Minibinder design against a bacterial DUF6933 domain-containing protein

Target sequence: MKIRATSKLLNISGIASIKDESDPCETLPGEWYAGIMSLLRPGKFAVHFLHYPTYISIFIPGKSLNKLIPLLPQKVSSYLKRNGYSKLESSFQLNTSPEIFATNSRRMLGHMNQIKYALEYHFAIAYSIEEINFEHIEDQYLKYLFGGKYKGRNYIRPRDQLDNFLIQHTIDKQ

Starting binder: SLLDNPKYRSGVLDMGSRQILAEAEDSPPAARTEENILALVRRYLPDFSPADQRRIARGLFEEVSQ

Nothing here is measured in a lab: a model predicts every structure and every outcome.

1. The R18V variant's engagement with the target likely fades. In the binder's first helix, Arg18 lies against target Tyr144 and Leu145 and hydrogen-bonds to the backbone of Leu145 and Gly147. Valine is too short and nonpolar to hold that loop similarly, which may explain why the candidate has no reliable placement.

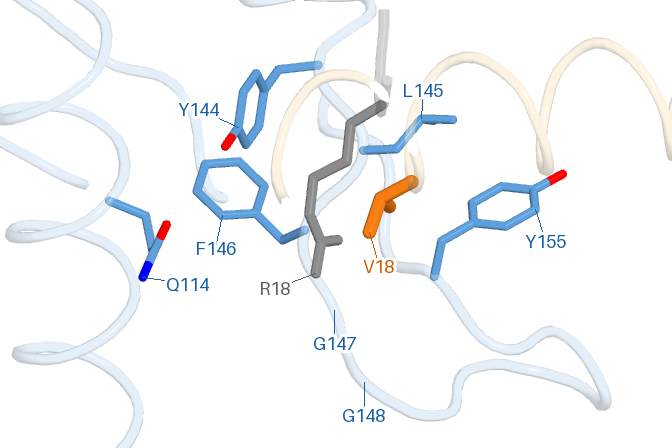
R18V beside target Tyr144, Leu145 and Gly147, with the old side chain gray, the new one orange and target residues blue. Dashes in these pictures mark polar contacts in a single prediction; the description keeps to bonds found in a majority of the models.

2. With the incumbent, still the starting design, as the baseline, E25R lowers predicted affinity. Binder Glu25 forms a salt bridge with target Arg153 and a hydrogen bond with Tyr155. The replacement plausibly turns attraction into repulsion, and the model cannot dock it confidently.

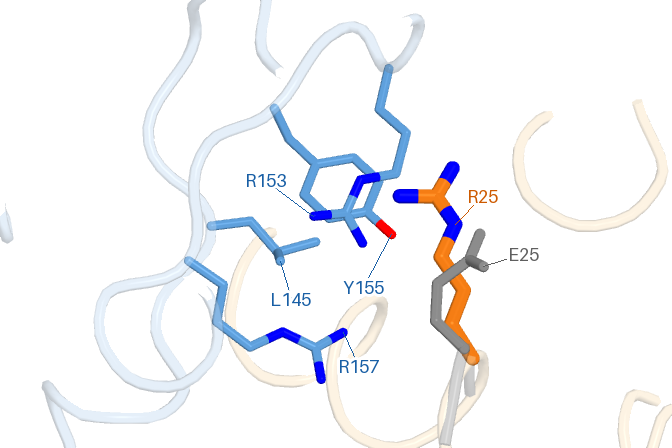
E25R with target Arg153, Tyr155 and Arg157.

3. From what the model says, A22L likely diminishes binding. Binder Ala22 rests against target Leu145, while the leucine candidate finds no dependable bound arrangement. A branched side chain may be awkward to fit here.

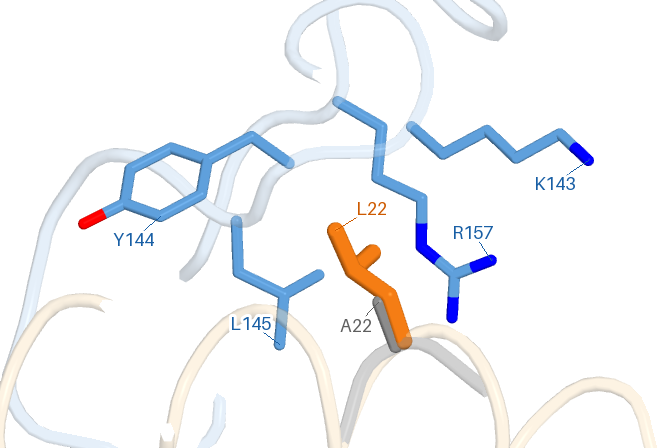
A22L, laid onto the earlier design's pose, with target Lys143, Tyr144 and Leu145.

4. Here A24V is examined. Predicted binding is essentially unaffected. Neither residue at this first-helix position keeps a steady hold on the target, although binder Ala22 loses contact with target Leu145. The incumbent stays.

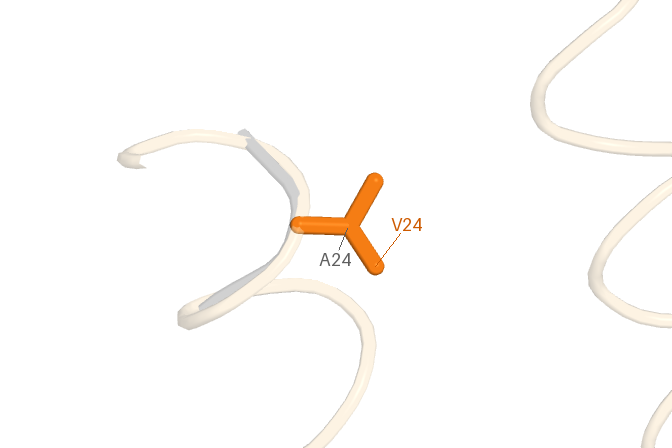
A24V, with no target residue close enough to be drawn.

5. The E25G variant's engagement with the target likely weakens. Glycine cannot make the glutamate's bonds to target Arg153 and Tyr155, and its position on the target is uncertain. Removing the acid and reversing its charge both cost something, suggesting that it matters to this design, though glycine may also loosen the helix.

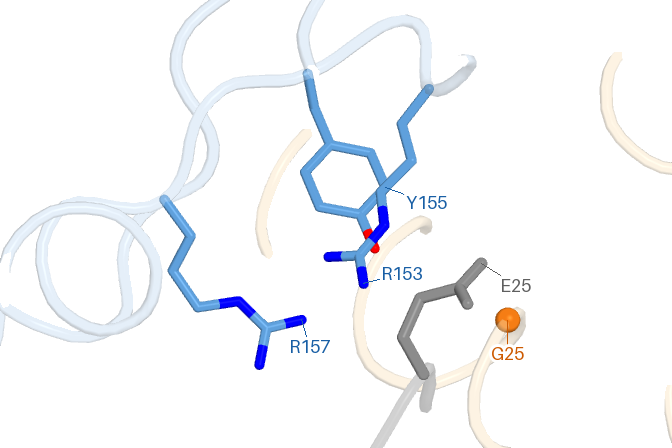
E25G with target Arg153, Tyr155 and Arg157.

6. Against the incumbent, G11A with A24V greatly raises predicted affinity. In the first helix, Gly11 only grazes target Ala118, whereas Ala11 nestles against both Tyr117 and Ala118. Binder Tyr8 also gains a hydrogen bond to target Glu120. Val24 still has no steady partner and was neutral alone, so G11A is the likelier cause: its methyl group may fill a gap and steady the helix. Both replacements enter the incumbent.

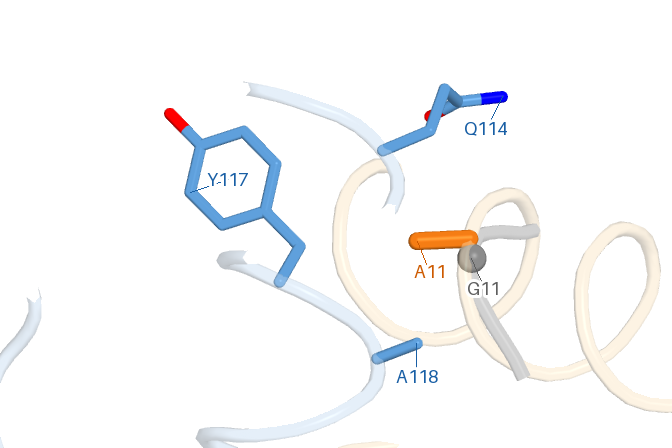
G11A with target Gln114, Tyr117 and Ala118.

7. According to the model, L2T with L3I likely diminishes binding. These residues in the binder's N-terminal loop touch target Tyr121 before and after. Elsewhere, binder Tyr8 loses its bond to target Glu120, and binder Gln19 leaves target Tyr144. Beta-branched side chains may sit less well on the tyrosine ring, but the two effects cannot be separated.

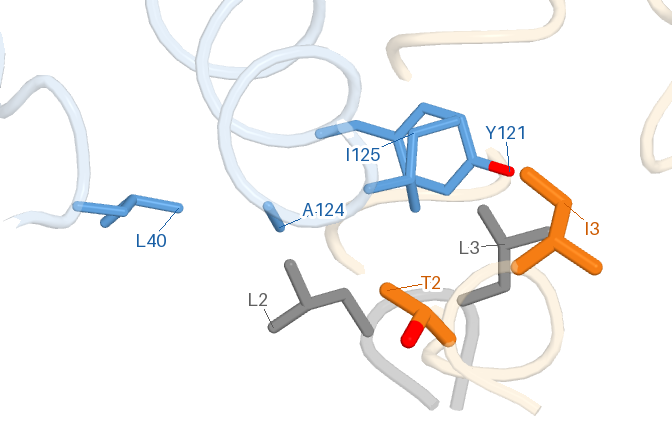
L2T and L3I with target Leu40, Tyr121, Ala124 and Ile125.

8. Here Y8M and M15L are examined together. Predicted binding is sharply diminished. In the incumbent's first helix, Tyr8 touches target Tyr117 and bonds to Glu120, while Met15 sits among target Ile115, Ala118 and Tyr141. The candidate gives no trustworthy complex. The missing hydroxyl, the new branching or both could be responsible.

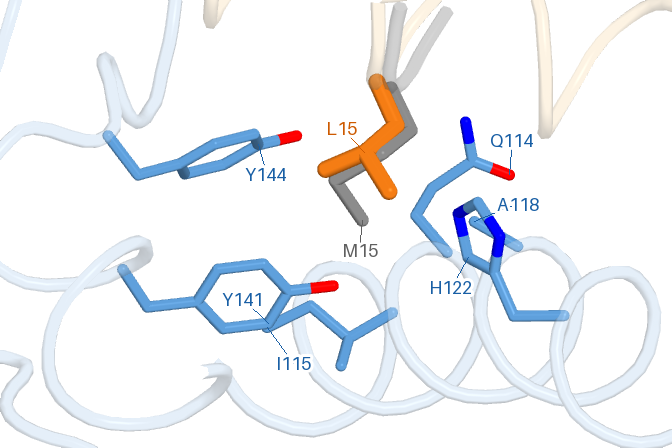
M15L with target Ile115, Ala118, Tyr141 and Tyr144.

9. The V12M variant's engagement with the target likely fades. Binder Val12 meets target Tyr121 from the first helix, and methionine keeps that contact while also reaching Ala118. The extra contact brings no benefit, perhaps because a compact side chain fits better.

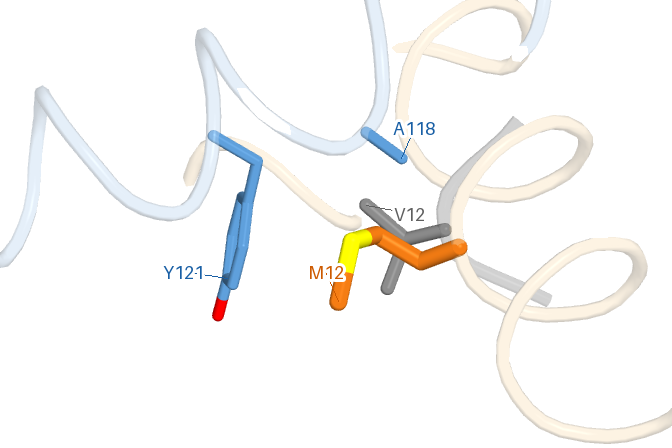
V12M with target Ala118 and Tyr121.

10. With the incumbent as the baseline, L3F raises predicted affinity. The binder's loop residue still lies on target Tyr121 and gains no new partner. An aromatic ring probably offers the tyrosine a broader, flatter surface than leucine does. Phe3 is carried forward.

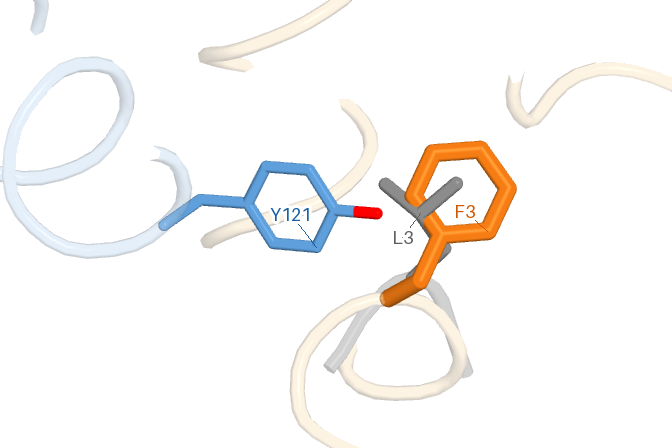
L3F with target Tyr121.

11. The model indicates that K7H likely diminishes binding by a wide margin. Either residue touches target Tyr117 from the first helix. Binder Tyr8 picks up target Tyr121, while binder Met15 loses a contact it has in the incumbent, with target Leu119. These shifts hardly explain so large a drop, though histidine lacks lysine's reach and dependable positive charge.

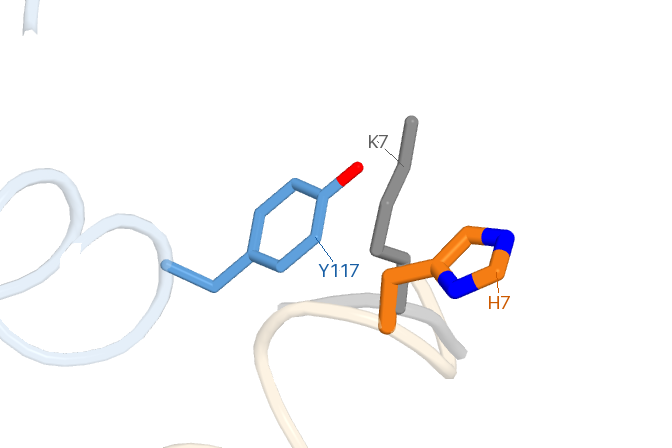
K7H with target Tyr117.

12. Here D14R is examined. Predicted binding is greatly diminished. Binder Asp14 just brushes target Gln114 and Tyr144, and arginine settles against Gln114. Along the same helix, Met15 loses target Leu119, Arg18 loses its bond to the Gly147 backbone, and Gln19 loses Tyr144. The long cation may disturb nearby Arg18 and shift the helix.

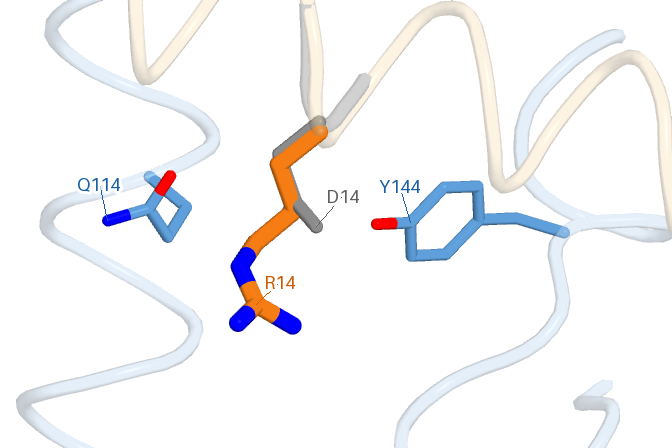
D14R with target Gln114 and Tyr144.

13. The M15L variant's engagement with the target likely fades sharply. Leucine retains methionine's contacts with target Ala118, Tyr141 and Tyr144 but misses Leu119. The site may suit a branched aliphatic shape poorly, so hydrophobicity alone seems insufficient. This replacement could account for much of the loss in candidate 8.

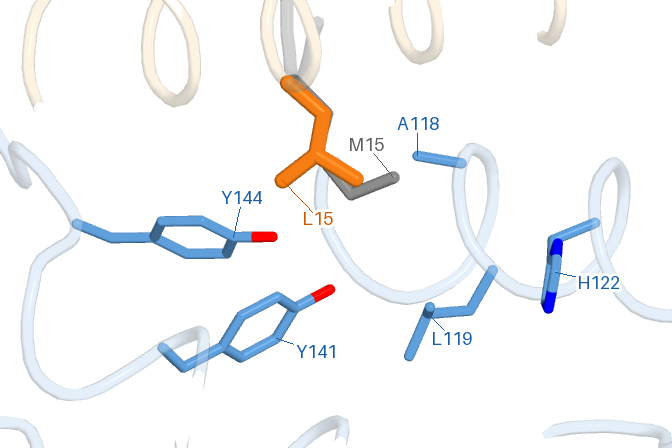
M15L with target Ala118, Leu119, Tyr141 and Tyr144.

14. Relative to the incumbent, M15E with A22E lowers predicted affinity. Glu15 keeps target Ala118 and bonds to His122, but gives up Leu119, Tyr141 and Tyr144. Glu22 keeps target Leu145 and adds a salt bridge with Lys143. Binder Gln19 also loses target Tyr144, and binder Asp26 its salt bridge with target Arg159. The new polar bonds apparently do not repay these losses, though neither replacement is isolated.

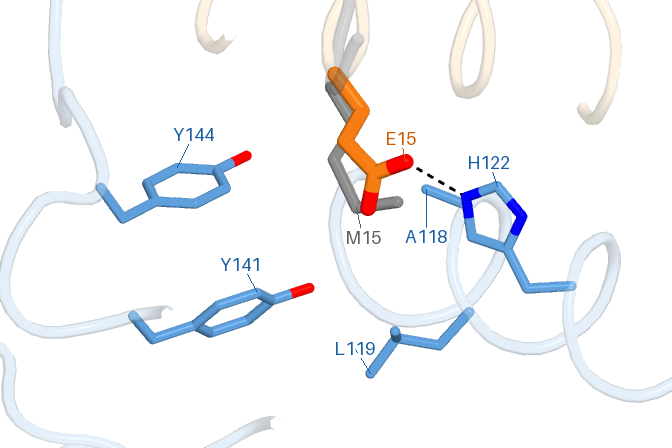
M15E with target Ala118, Leu119, His122, Tyr141 and Tyr144.

15. From what the model says, V12E likely diminishes binding severely. Glutamate stays against target Tyr121 and adds a hydrogen bond to His122, but binder Met15 and Gln19 lose target Leu119 and Tyr144, respectively. As with methionine, the longer side chain may fit poorly, and partly burying a charge could add to the cost.

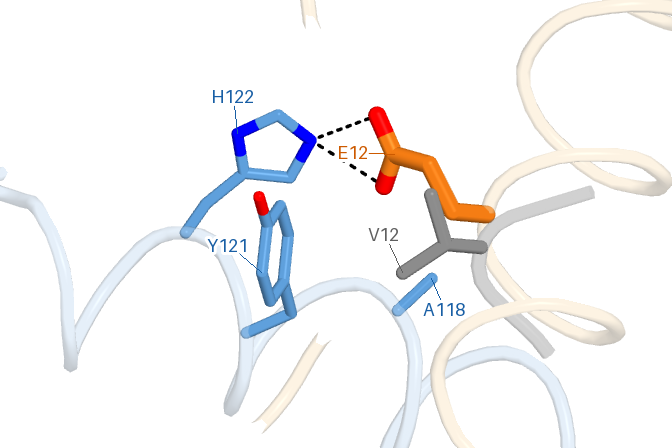
V12E with target Ala118, Tyr121 and His122.

16. Here M15H is examined. Predicted binding is greatly enhanced. Histidine keeps target Ala118, Tyr141 and Tyr144, trades Leu119 for Ile115, and hydrogen-bonds to Tyr141. Binder Ala22 also gains target Lys143. Leucine and histidine both give up Leu119, so that contact seems not to be decisive. More probably, a flat ring with a polar nitrogen suits this tyrosine-lined site. His15 joins the incumbent.

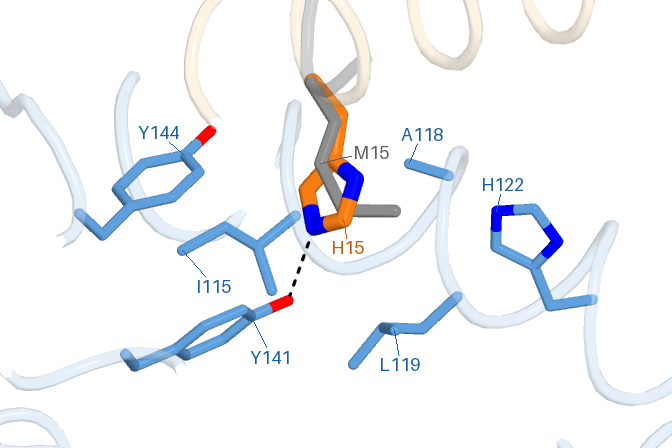
M15H with target Ile115, Ala118, Tyr141 and Tyr144.

17. The K7R variant's engagement with the target likely remains steady. Arginine lies along target Tyr117 as lysine does and adds a hydrogen bond to it, without clear benefit. Beside the histidine result, this suggests that either long cationic side chain serves. The incumbent keeps Lys7.

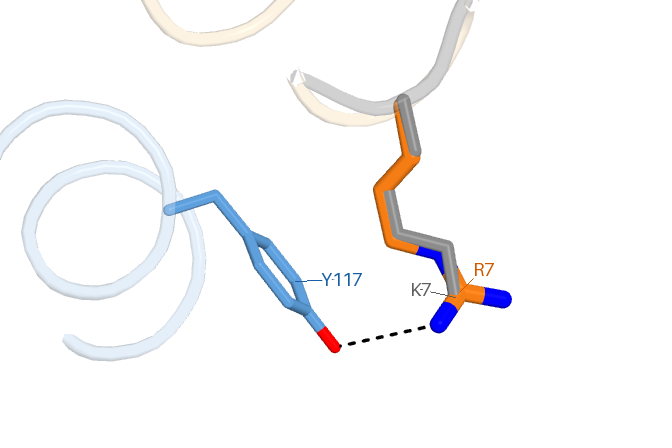
K7R with target Tyr117.

The best design is candidate 16, carrying L3F, G11A, M15H and A24V. Its interface is modelled with confidence, and its predicted binding is far better than that of the starting design.

Final binder: SLFDNPKYRSAVLDHGSRQILAEVEDSPPAARTEENILALVRRYLPDFSPADQRRIARGLFEEVSQ

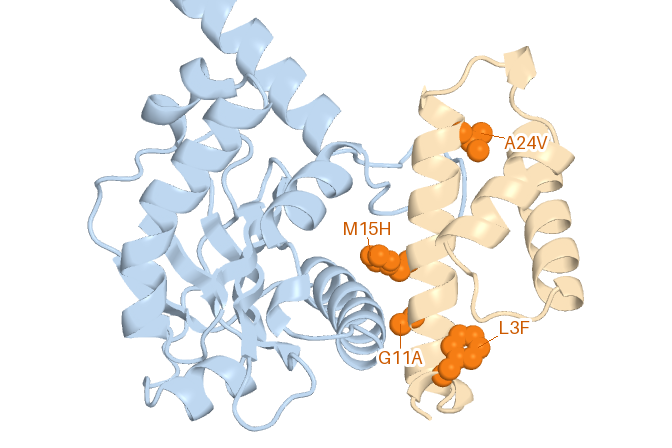
The whole final complex, with the target pale blue, the binder pale orange and the side chains that differ from the start as orange spheres.

The predictions favor a binder that fits closely around this target's tyrosines. At target Tyr121, they favor an aromatic ring at binder position 3 and compact valine at 12, supported by Leu2 and a hydrogen bond from Asp47. Target Tyr117 takes a long cation at binder position 7, Tyr8 with its bond to target Glu120, and a small alanine at 11 that also meets target Ala118. At binder position 15, histidine is the best residue tried, lying against target Tyr141 and Tyr144 and bonding to the former.

Further along, the predictions favor binder Arg18 for holding the backbone of target Leu145 and Gly147, and alanine at 22 beside Leu145. Acidic side chains suit the target's arginines: binder Asp26 pairs with Arg157 and Arg159, and Glu25 matters in the starting design, although it is not among the final contacts. Binder position 24 appears to matter little.

The computed results argue against leucine at binder positions 15 or 22, methionine or glutamate at 12, histidine at 7, arginine at 14, valine at 18, and arginine or glycine at 25. An added contact or hydrogen bond is not enough by itself, since several candidates gain one and still lose predicted affinity.